The binder covered a patch of β-strands and neighbouring helices on its target, a bacterial type II toxin-antitoxin mRNA interferase toxin of the RelE/StbE family. This surface mixed hydrophobic side chains with charged ones. Every structure and binding outcome described here was computed rather than measured.

Target sequence: MKLFRTESFKRDFQSLPKDLQPRAEKAILLLAENPRHPSLRAKKIKGTKDSWEASVTMSHRIVYTLVDDTLILRRIGTHNILKRVPR

The starting minibinder, 90 residues long: SLAFLYGDYSFMPTPFSPEEMDKFVDELREFQKILDDKSLSLEEKRKKVEELLKKIEEKGKEKGVSEKFVEDMLKFYSTVAKVLFKEMEQ

This is the structural model for those sequences.
Amino acid sequence: MKLFRTESFKRDFQSLPKDLQPRAEKAILLLAENPRHPSLRAKKIKGTKDSWEASVTMSHRIVYTLVDDTLILRRIGTHNILKRVPR
Amino acid sequence: SLAFLYGDYSFMPTPFSPEEMDKFVDELREFQKILDDKSLSLEEKRKKVEELLKKIEEKGKEKGVSEKFVEDMLKFYSTVAKVLFKEMEQ
């Protein structure tokens, strides 16, 4: 699995509470190893071809695009934050 | 390890070596810059990415990096660009 971080994702990650960053790292590693792992609770984002949402915690999610062996990390944050900054 | 999550780089955890990837940090930063540049049209972005891929290929030869590593890196950037540019069209 090849991994790419958008600038938006880098900014989102740096803005996370520091005690959530290790949990986000664990979720990202799991996505890279097995994007179908049940603990990720991956859901396809309606109206997109290849975009998904996976859980970091009950309140925080990762938005990513998966094409072939390439994982594009788009956003990470709470539901409200992800709604306000699409793209 | 996931050290790349704290740096400026967009690294793949495998199969690329960190040492070889470090040689292409400037090209990775340029790629991100092209993607985020609101003053460029989609056509201008496509052209700049094509030029960047040529620079990566030339630099790979200059630095003595394996052809396989360079090919995988070019494919990676091409895939990311294709996905993100298609979304910009819509």

Residues below belong to the binder unless labelled as the target's. At the start, helix 1 lay against target Glu25, Ile28 and Leu29, and the following loop and short strand ran past target Arg5, Phe4 and Lys2. Helices 2 and 4 both met target Phe4, and helix 4 continued toward target Ile72 and Arg74. Each step applied its swaps to the running best, initially this design.

Step 1 applied Tyr6His and Thr14Trp, and predicted binding persisted about unchanged. Tyr6, in helix 1, had hydrogen-bonded to target Glu25, whereas His6 made a backbone hydrogen bond to target Arg5. The loop tryptophan only grazed target Leu3. The binder shifted, bringing Phe11 and Met12 against target Ile28, which may have offset the lost contacts. Neither swap was kept.

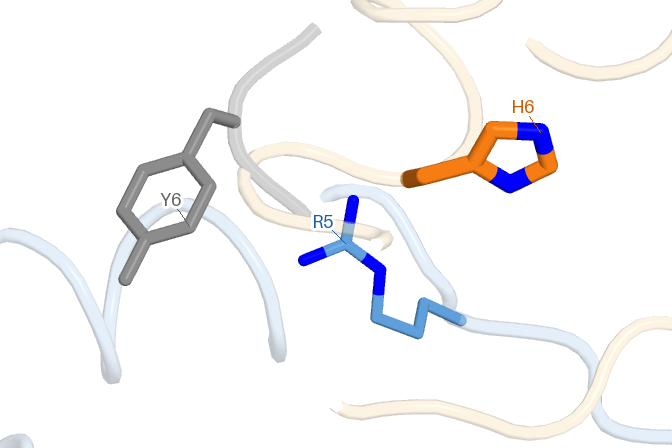
Tyr6His near target Arg5, with the old binder laid onto the new pose, the old side chain gray, the new one orange and the target blue. Each close-up shows one of several predicted models, with close polar atoms joined by dashes; the text goes by what most predictions agree on, which may be fewer bonds.

Step 2, Gln32Met with Glu87Asp, likely disfavored complex formation. Methionine in helix 2 still touched target Phe4 and Glu7 but could not replace glutamine's hydrogen bond to the backbone of target Arg5. The shorter Asp87, in helix 4, retained the salt bridge to target Arg74, and the pose shifted. Either the missing bond or the reduced reach could have been responsible.

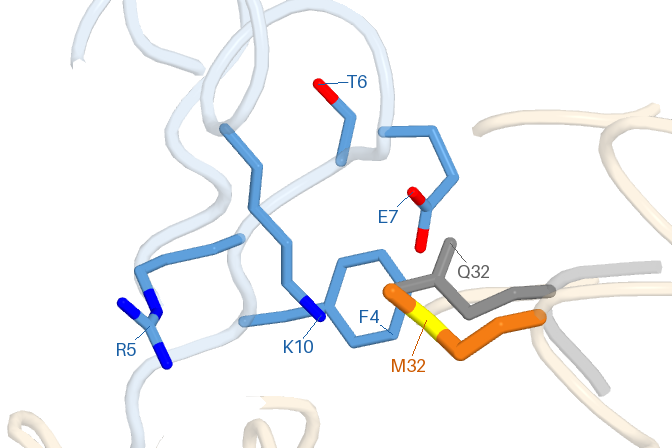
Gln32Met beside target Phe4, Arg5, Glu7 and Lys10.

Predicted binding after step 3, which combined Ser10Leu, Thr14Leu and Gln32Glu, was about the same. Glu32 traded the bond to target Arg5 for a salt bridge with target Lys10, while sitting near the like charge of target Glu7. Leu10 lost serine's contact with target Phe4, and Leu14 found no steady partner. Gains and losses may have cancelled, and the starting design stayed.

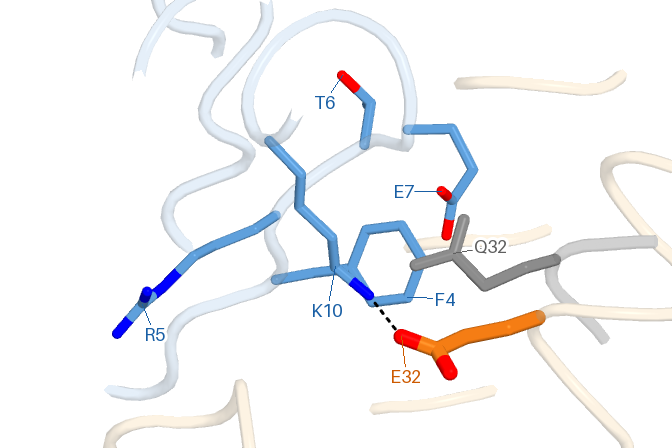
Gln32Glu beside target Phe4, Glu7 and Lys10.

In step 4, the Tyr9Phe, Phe31Tyr and Leu84Trp variant fell far below the running best in predicted binding. It could not be placed reliably on the target, so its contacts were unknown. Previously, Tyr9 had made a backbone hydrogen bond to target Arg5, Phe31 had rested on target Phe4, and Leu84 had skimmed target Ile72 and Arg74. An added hydroxyl or a bulky indole may have fitted poorly there.

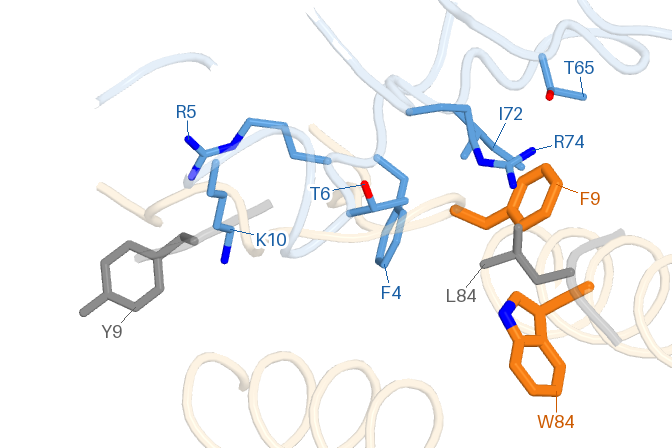
Tyr9Phe and Leu84Trp laid onto the earlier pose, near target Phe4, Arg5, Ile72 and Arg74.

Judged against the running best, Tyr9Arg, Pro13Phe and Lys86Trp in step 5 conferred diminished predicted binding. The swaps altered a loop residue bonded to target Arg5, removed a rigid proline that had no steady contact, and removed a positive charge near target Lys49. No dependable bound arrangement emerged, so contacts could not explain the decline.

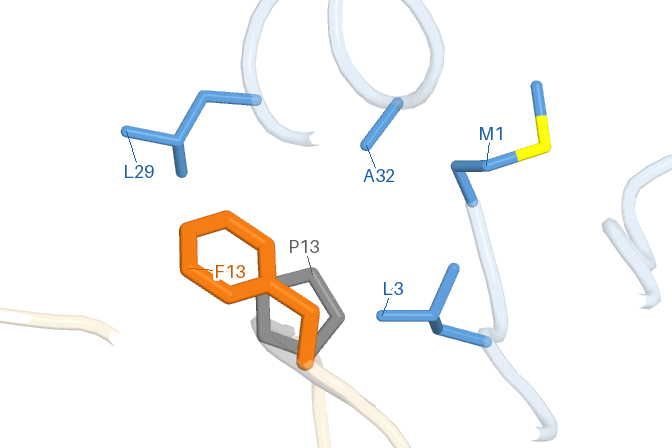
Pro13Phe with target Met1, Leu3, Leu29 and Ala32.

When step 6 applied Leu5Ala and Leu35Trp, binding was predicted to weaken greatly. Leu5 had lain against target Glu25 and Ile28, and Leu35 against target Phe4. The variant's placement was uncertain. Alanine plausibly left a gap under helix 1, or tryptophan crowded helix 2, but the two effects could not be separated.

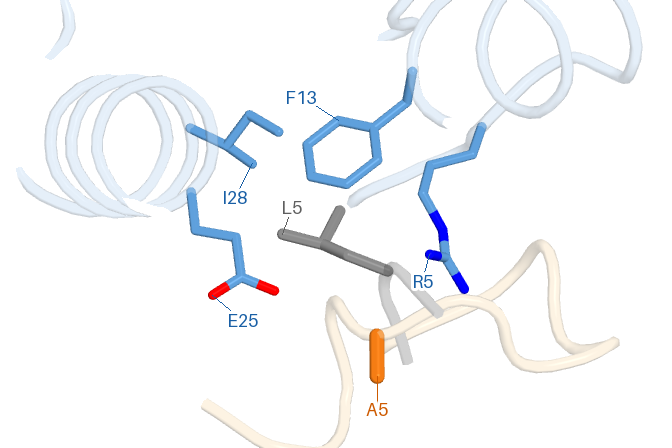
Leu5Ala among target Arg5, Phe13, Glu25 and Ile28.

Step 7, Tyr6Arg with Phe76Ala, likely favored complex formation. Arg6 replaced a hydrogen bond to target Glu25 with a salt bridge. Phe76, in helix 4, had covered target Lys2, Leu3, Phe4 and Thr70, and of these alanine reached only the lysine. Meanwhile, Ser10 and Met12 gained backbone-to-backbone hydrogen bonds with target Arg5 and Leu3, respectively. Removing the ring may have let this segment pair with the target's strand, though neither swap was tested alone. The variant became the running best.

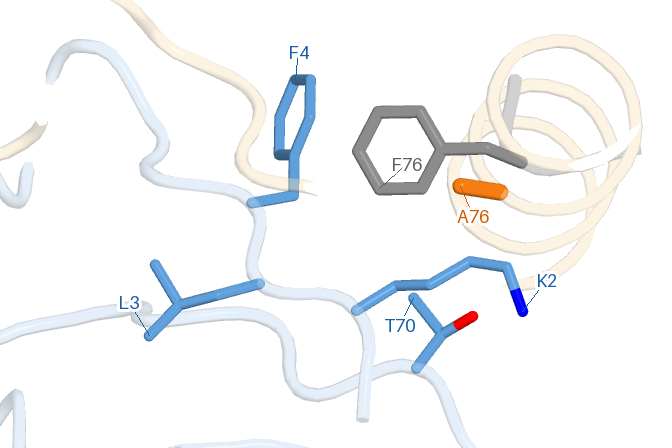
Phe76Ala facing target Lys2, Leu3, Phe4 and Thr70.

Predicted binding after Ser10Ile and Glu87Asp, in step 8, was weaker. Ile10 still touched target Phe4 but lost serine's backbone pairing with target Arg5 and its hydrogen bond to target Lys10. A branched, nonpolar side chain may have suited this loop poorly. Asp87 again held target Arg74, although a cost from its shorter reach remained possible.

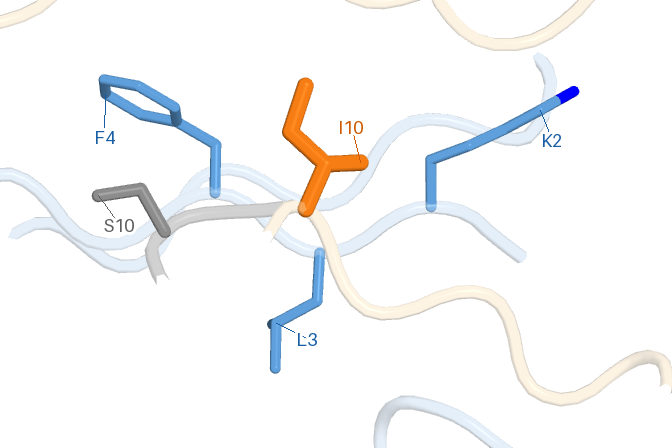
Ser10Ile near target Lys2, Leu3 and Phe4, with the old binder laid onto the new pose.

The Phe11Asp and Gln90Asp variant of step 9 was predicted to underperform the running best by a wide margin. Phe11, in the strand, had leaned on target Lys2, whereas aspartate made no lasting contact despite its complementary charge. Tyr9 and Ser10 also lost backbone bonds to target Arg5. Terminal residue 90 only brushed target Arg87 in either form, so a loosened strand seemed the likelier cause.

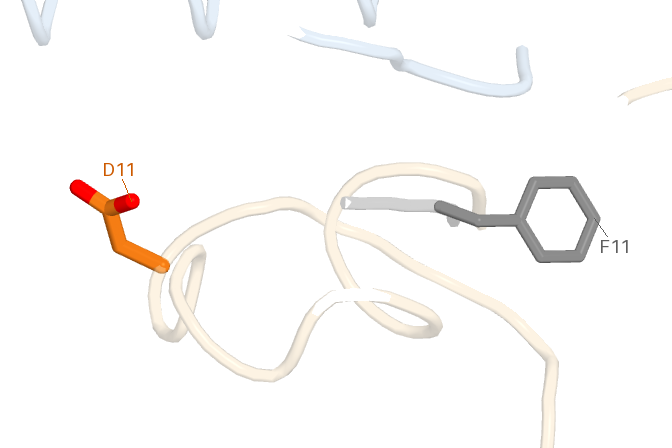
Phe11Asp, with the old binder laid onto the new pose.

Judged against the running best, Ser17Asn and Gln32Glu in step 10 conferred improved predicted binding. Loop residue 17 had no steady target contact before or after. Gln32 had merely rested against target Glu7, while Glu32 formed a salt bridge with target Lys10, the probable source of the gain. Unlike in step 3, glutamine had no bond to target Arg5 to give up, and Ser10 was retained. Both swaps were carried forward.

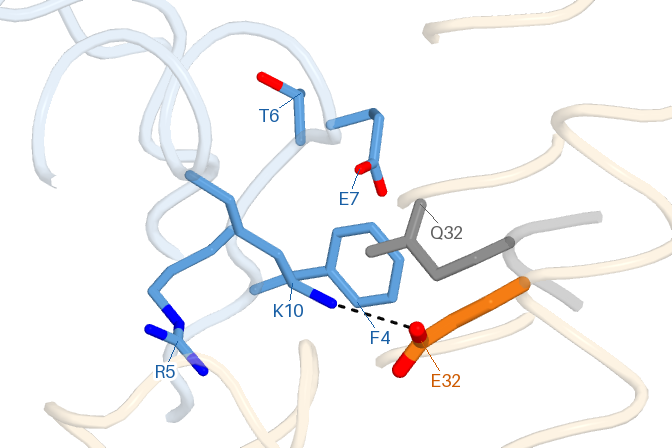
Gln32Glu with target Phe4, Arg5, Glu7 and Lys10.

When step 11 applied Leu5Asp and Met12Leu, the hold on the target was expected to weaken sharply. Asp5 put a negative charge beside target Glu25, where leucine had offered a neutral surface. Leu12 still touched target Leu3 but lost the backbone pairing with it, and Tyr77 came away from target Phe4. Repulsion and poorer strand pairing could both have contributed.

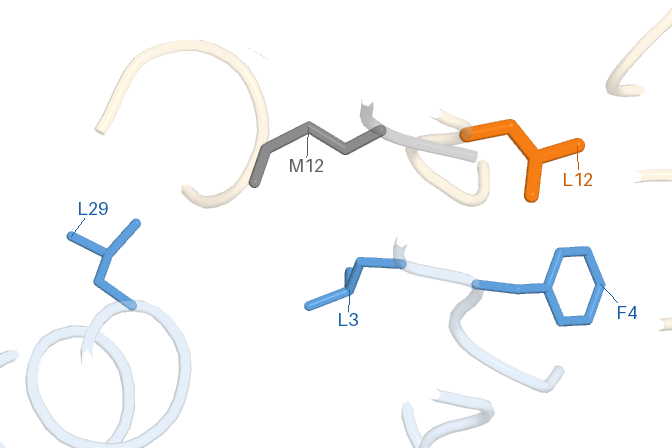
Met12Leu beside target Leu3, Phe4 and Leu29.

Step 12, combining Phe4Ile, Leu28Gln and Lys63Leu, likely favored complex formation. The binder's own Phe4, in helix 1, had made a backbone hydrogen bond to target Arg5, which Ile4 hardly reached. Positions 28 and 63, in helices 2 and 3, made no steady target contact in either form. Elsewhere, Asp8 gained a salt bridge with target Lys10 and Phe16 settled against target Leu29, while Ser10 lost some hydrogen bonding. The benefit seemed indirect and could not be assigned to one swap. All three entered the running best.

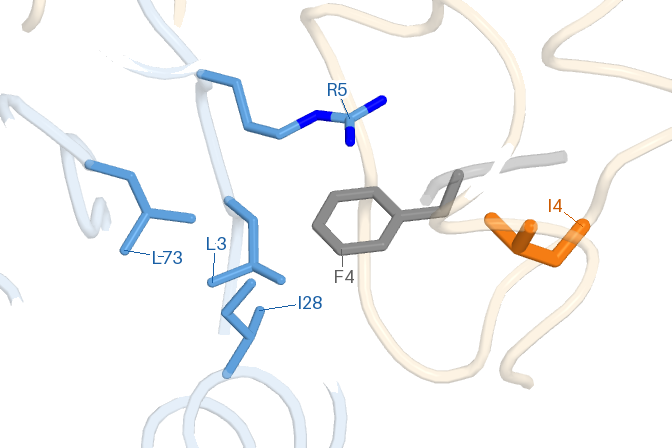
The binder's Phe4Ile among target Leu3, Arg5, Ile28 and Leu73.

Predicted binding after step 13, with Glu32Thr, Leu35Ala and Val80Ala, was much weaker. Thr32 hydrogen-bonded to target Glu7 but gave up the salt bridge to target Lys10. Ala35 no longer reached target Phe4, and Ala80, in helix 4, kept that contact but lost target Ile72. The smaller side chains probably left this hydrophobic patch poorly covered, adding to the loss of the charge pair.

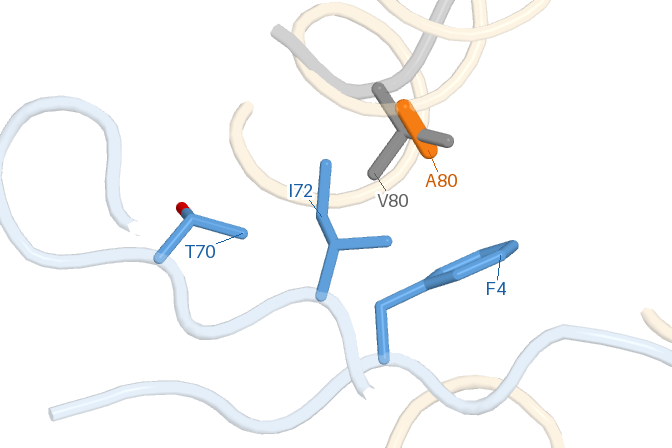
Val80Ala facing target Phe4, Thr70 and Ile72.

In step 14, the Glu32Trp and Ala76Tyr variant greatly underperformed the running best in modelled binding. The binder adopted a different pose. Residue 32 left target Lys10 for target Pro22 and Lys26, and residue 76 left target Lys2 for target Pro22 and Glu25. The move suggested that the original interface could not accommodate the two large rings together.

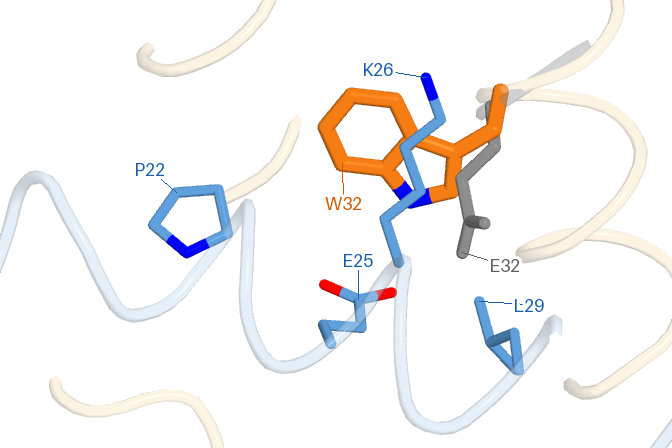
Glu32Trp near target Pro22, Glu25, Lys26 and Leu29, with the old binder laid onto the new pose.

Against the running best, Phe16Glu and Glu50Lys in step 15 diminished predicted binding. Phe16 had reached from its loop to target Leu29, a nonpolar partner ill suited to glutamate, and that contact vanished. Thr14 also lost its backbone pairing with target Met1, and Phe11 left target Lys2. Position 50, in helix 3, stayed off the interface, making the loop swap the more plausible cause.

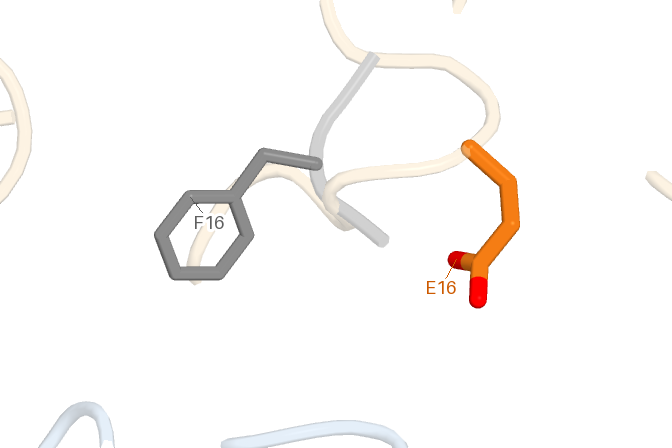
Phe16Glu, with the earlier binder overlaid on the new pose.

When step 16 applied Phe16Glu with Glu32Gln, binding was predicted to weaken. Glu16 again failed to hold target Leu29. Gln32 hydrogen-bonded to the backbone of target Arg5, but target Lys10 lost its salt bridges to both residue 32 and Asp8. The similar decline in step 15 pointed toward the shared Phe16Glu and left the separate cost of glutamine uncertain.

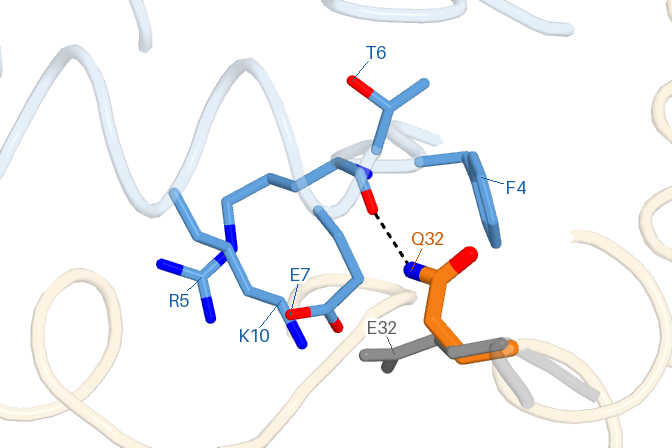
Glu32Gln beside target Phe4, Arg5, Glu7 and Lys10.

Step 17, Asp8Asn with Tyr77Phe, likely disfavored complex formation strongly. Neutral Asn8 kept the loop's backbone hydrogen bond to target Lys10 but lost the salt bridge. In helix 4, Phe77 lacked the contact that tyrosine had made with target Phe4. Leu2 and Phe16 also parted from target Glu25 and Leu29, respectively, suggesting that these chemically modest swaps had unsettled a wider area.

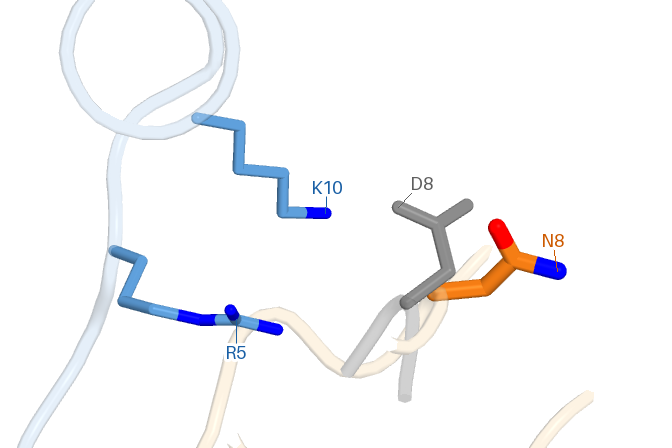
Asp8Asn with target Arg5 and Lys10.

Modelled binding after Asp8Phe and Ala76Trp, in step 18, was far weaker. Phe8 abandoned target Lys10 and lay against target Leu3, Arg5 and Ile28, while Trp76 spread over target Lys2, Leu3 and Phe4. The pose shifted, and helix 1 lost contacts with target Glu25 and Arg5. The added aromatic surface apparently did not repay the interactions it displaced.

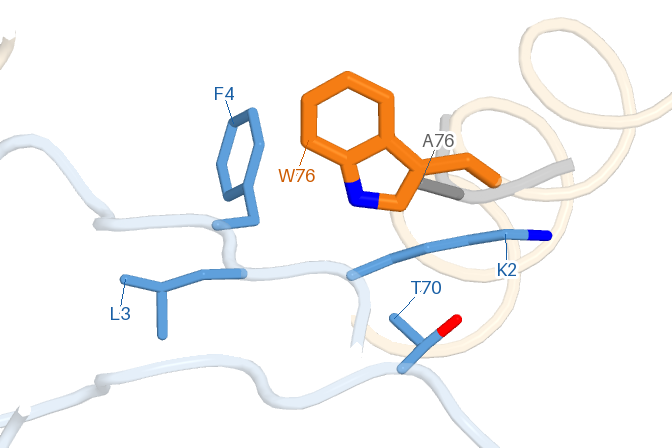
Ala76Trp facing target Lys2, Leu3, Phe4 and Thr70.

The Ala76Leu and Glu87Tyr variant of step 19 fell far short of the running best in predicted binding. Leu76 added contacts with target Phe4 and Thr70. Tyr87 hydrogen-bonded to target Ser51 and lay against target Arg74, but could not form a salt bridge. Asp8 also lost its bridge to target Lys10, and Phe11 left target Lys2. Renewed bulk at 76, the missing charge at 87, or both may have been to blame.

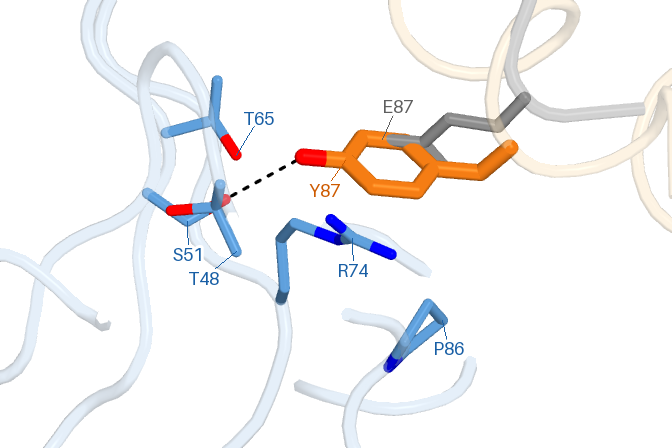
Glu87Tyr among target Ser51, Thr65, Arg74 and Pro86.

The best design overall came from step 12 and carried Phe4Ile, Tyr6Arg, Ser17Asn, Leu28Gln, Gln32Glu, Lys63Leu and Phe76Ala. Its predicted binding was far better than that of the starting design, and its interface was modelled with confidence.

Final sequence: SLAILRGDYSFMPTPFNPEEMDKFVDEQREFEKILDDKSLSLEEKRKKVEELLKKIEEKGKELGVSEKFVEDMLKAYSTVAKVLFKEMEQ

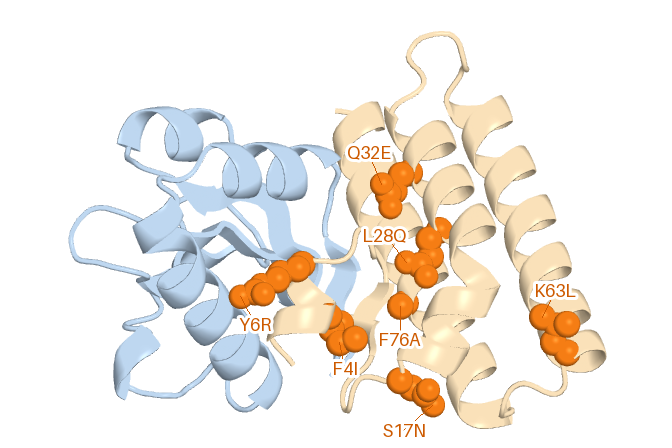
The whole final complex, with the target pale blue, the binder pale orange and the side chains that differ from the start as orange spheres.

Taken together, the predictions favored a binder that paired its backbone with the target's N-terminal stretch, through Ser10, Met12 and Thr14 opposite target Arg5, Leu3 and Met1. Nearby, they favored Phe11 against target Lys2 and a small alanine at position 76. They also favored substantial hydrophobic cover: Phe31, Leu35, Tyr77 and Val80 around target Phe4, Val80 and Val83 on target Ile72, and Leu5 and Phe16 on the target helix bearing Leu29. The preferred charges were acidic, with Asp8 and Glu32 at target Lys10 and Glu87 at target Arg74. Arg6 arrived with an improvement, but its salt bridge was not among the final contacts.

Because swaps always came in groups, each preference remained an inference. The predictions argued against leucine or an aromatic ring at position 76, acids at the hydrophobic positions 5, 11 and 16, trimming positions 35 and 80 to alanine, and shortening Glu87 or removing the acidic partners of target Lys10 and Arg74. On this surface, they favored preserving backbone pairing and matched charges over adding side-chain bulk.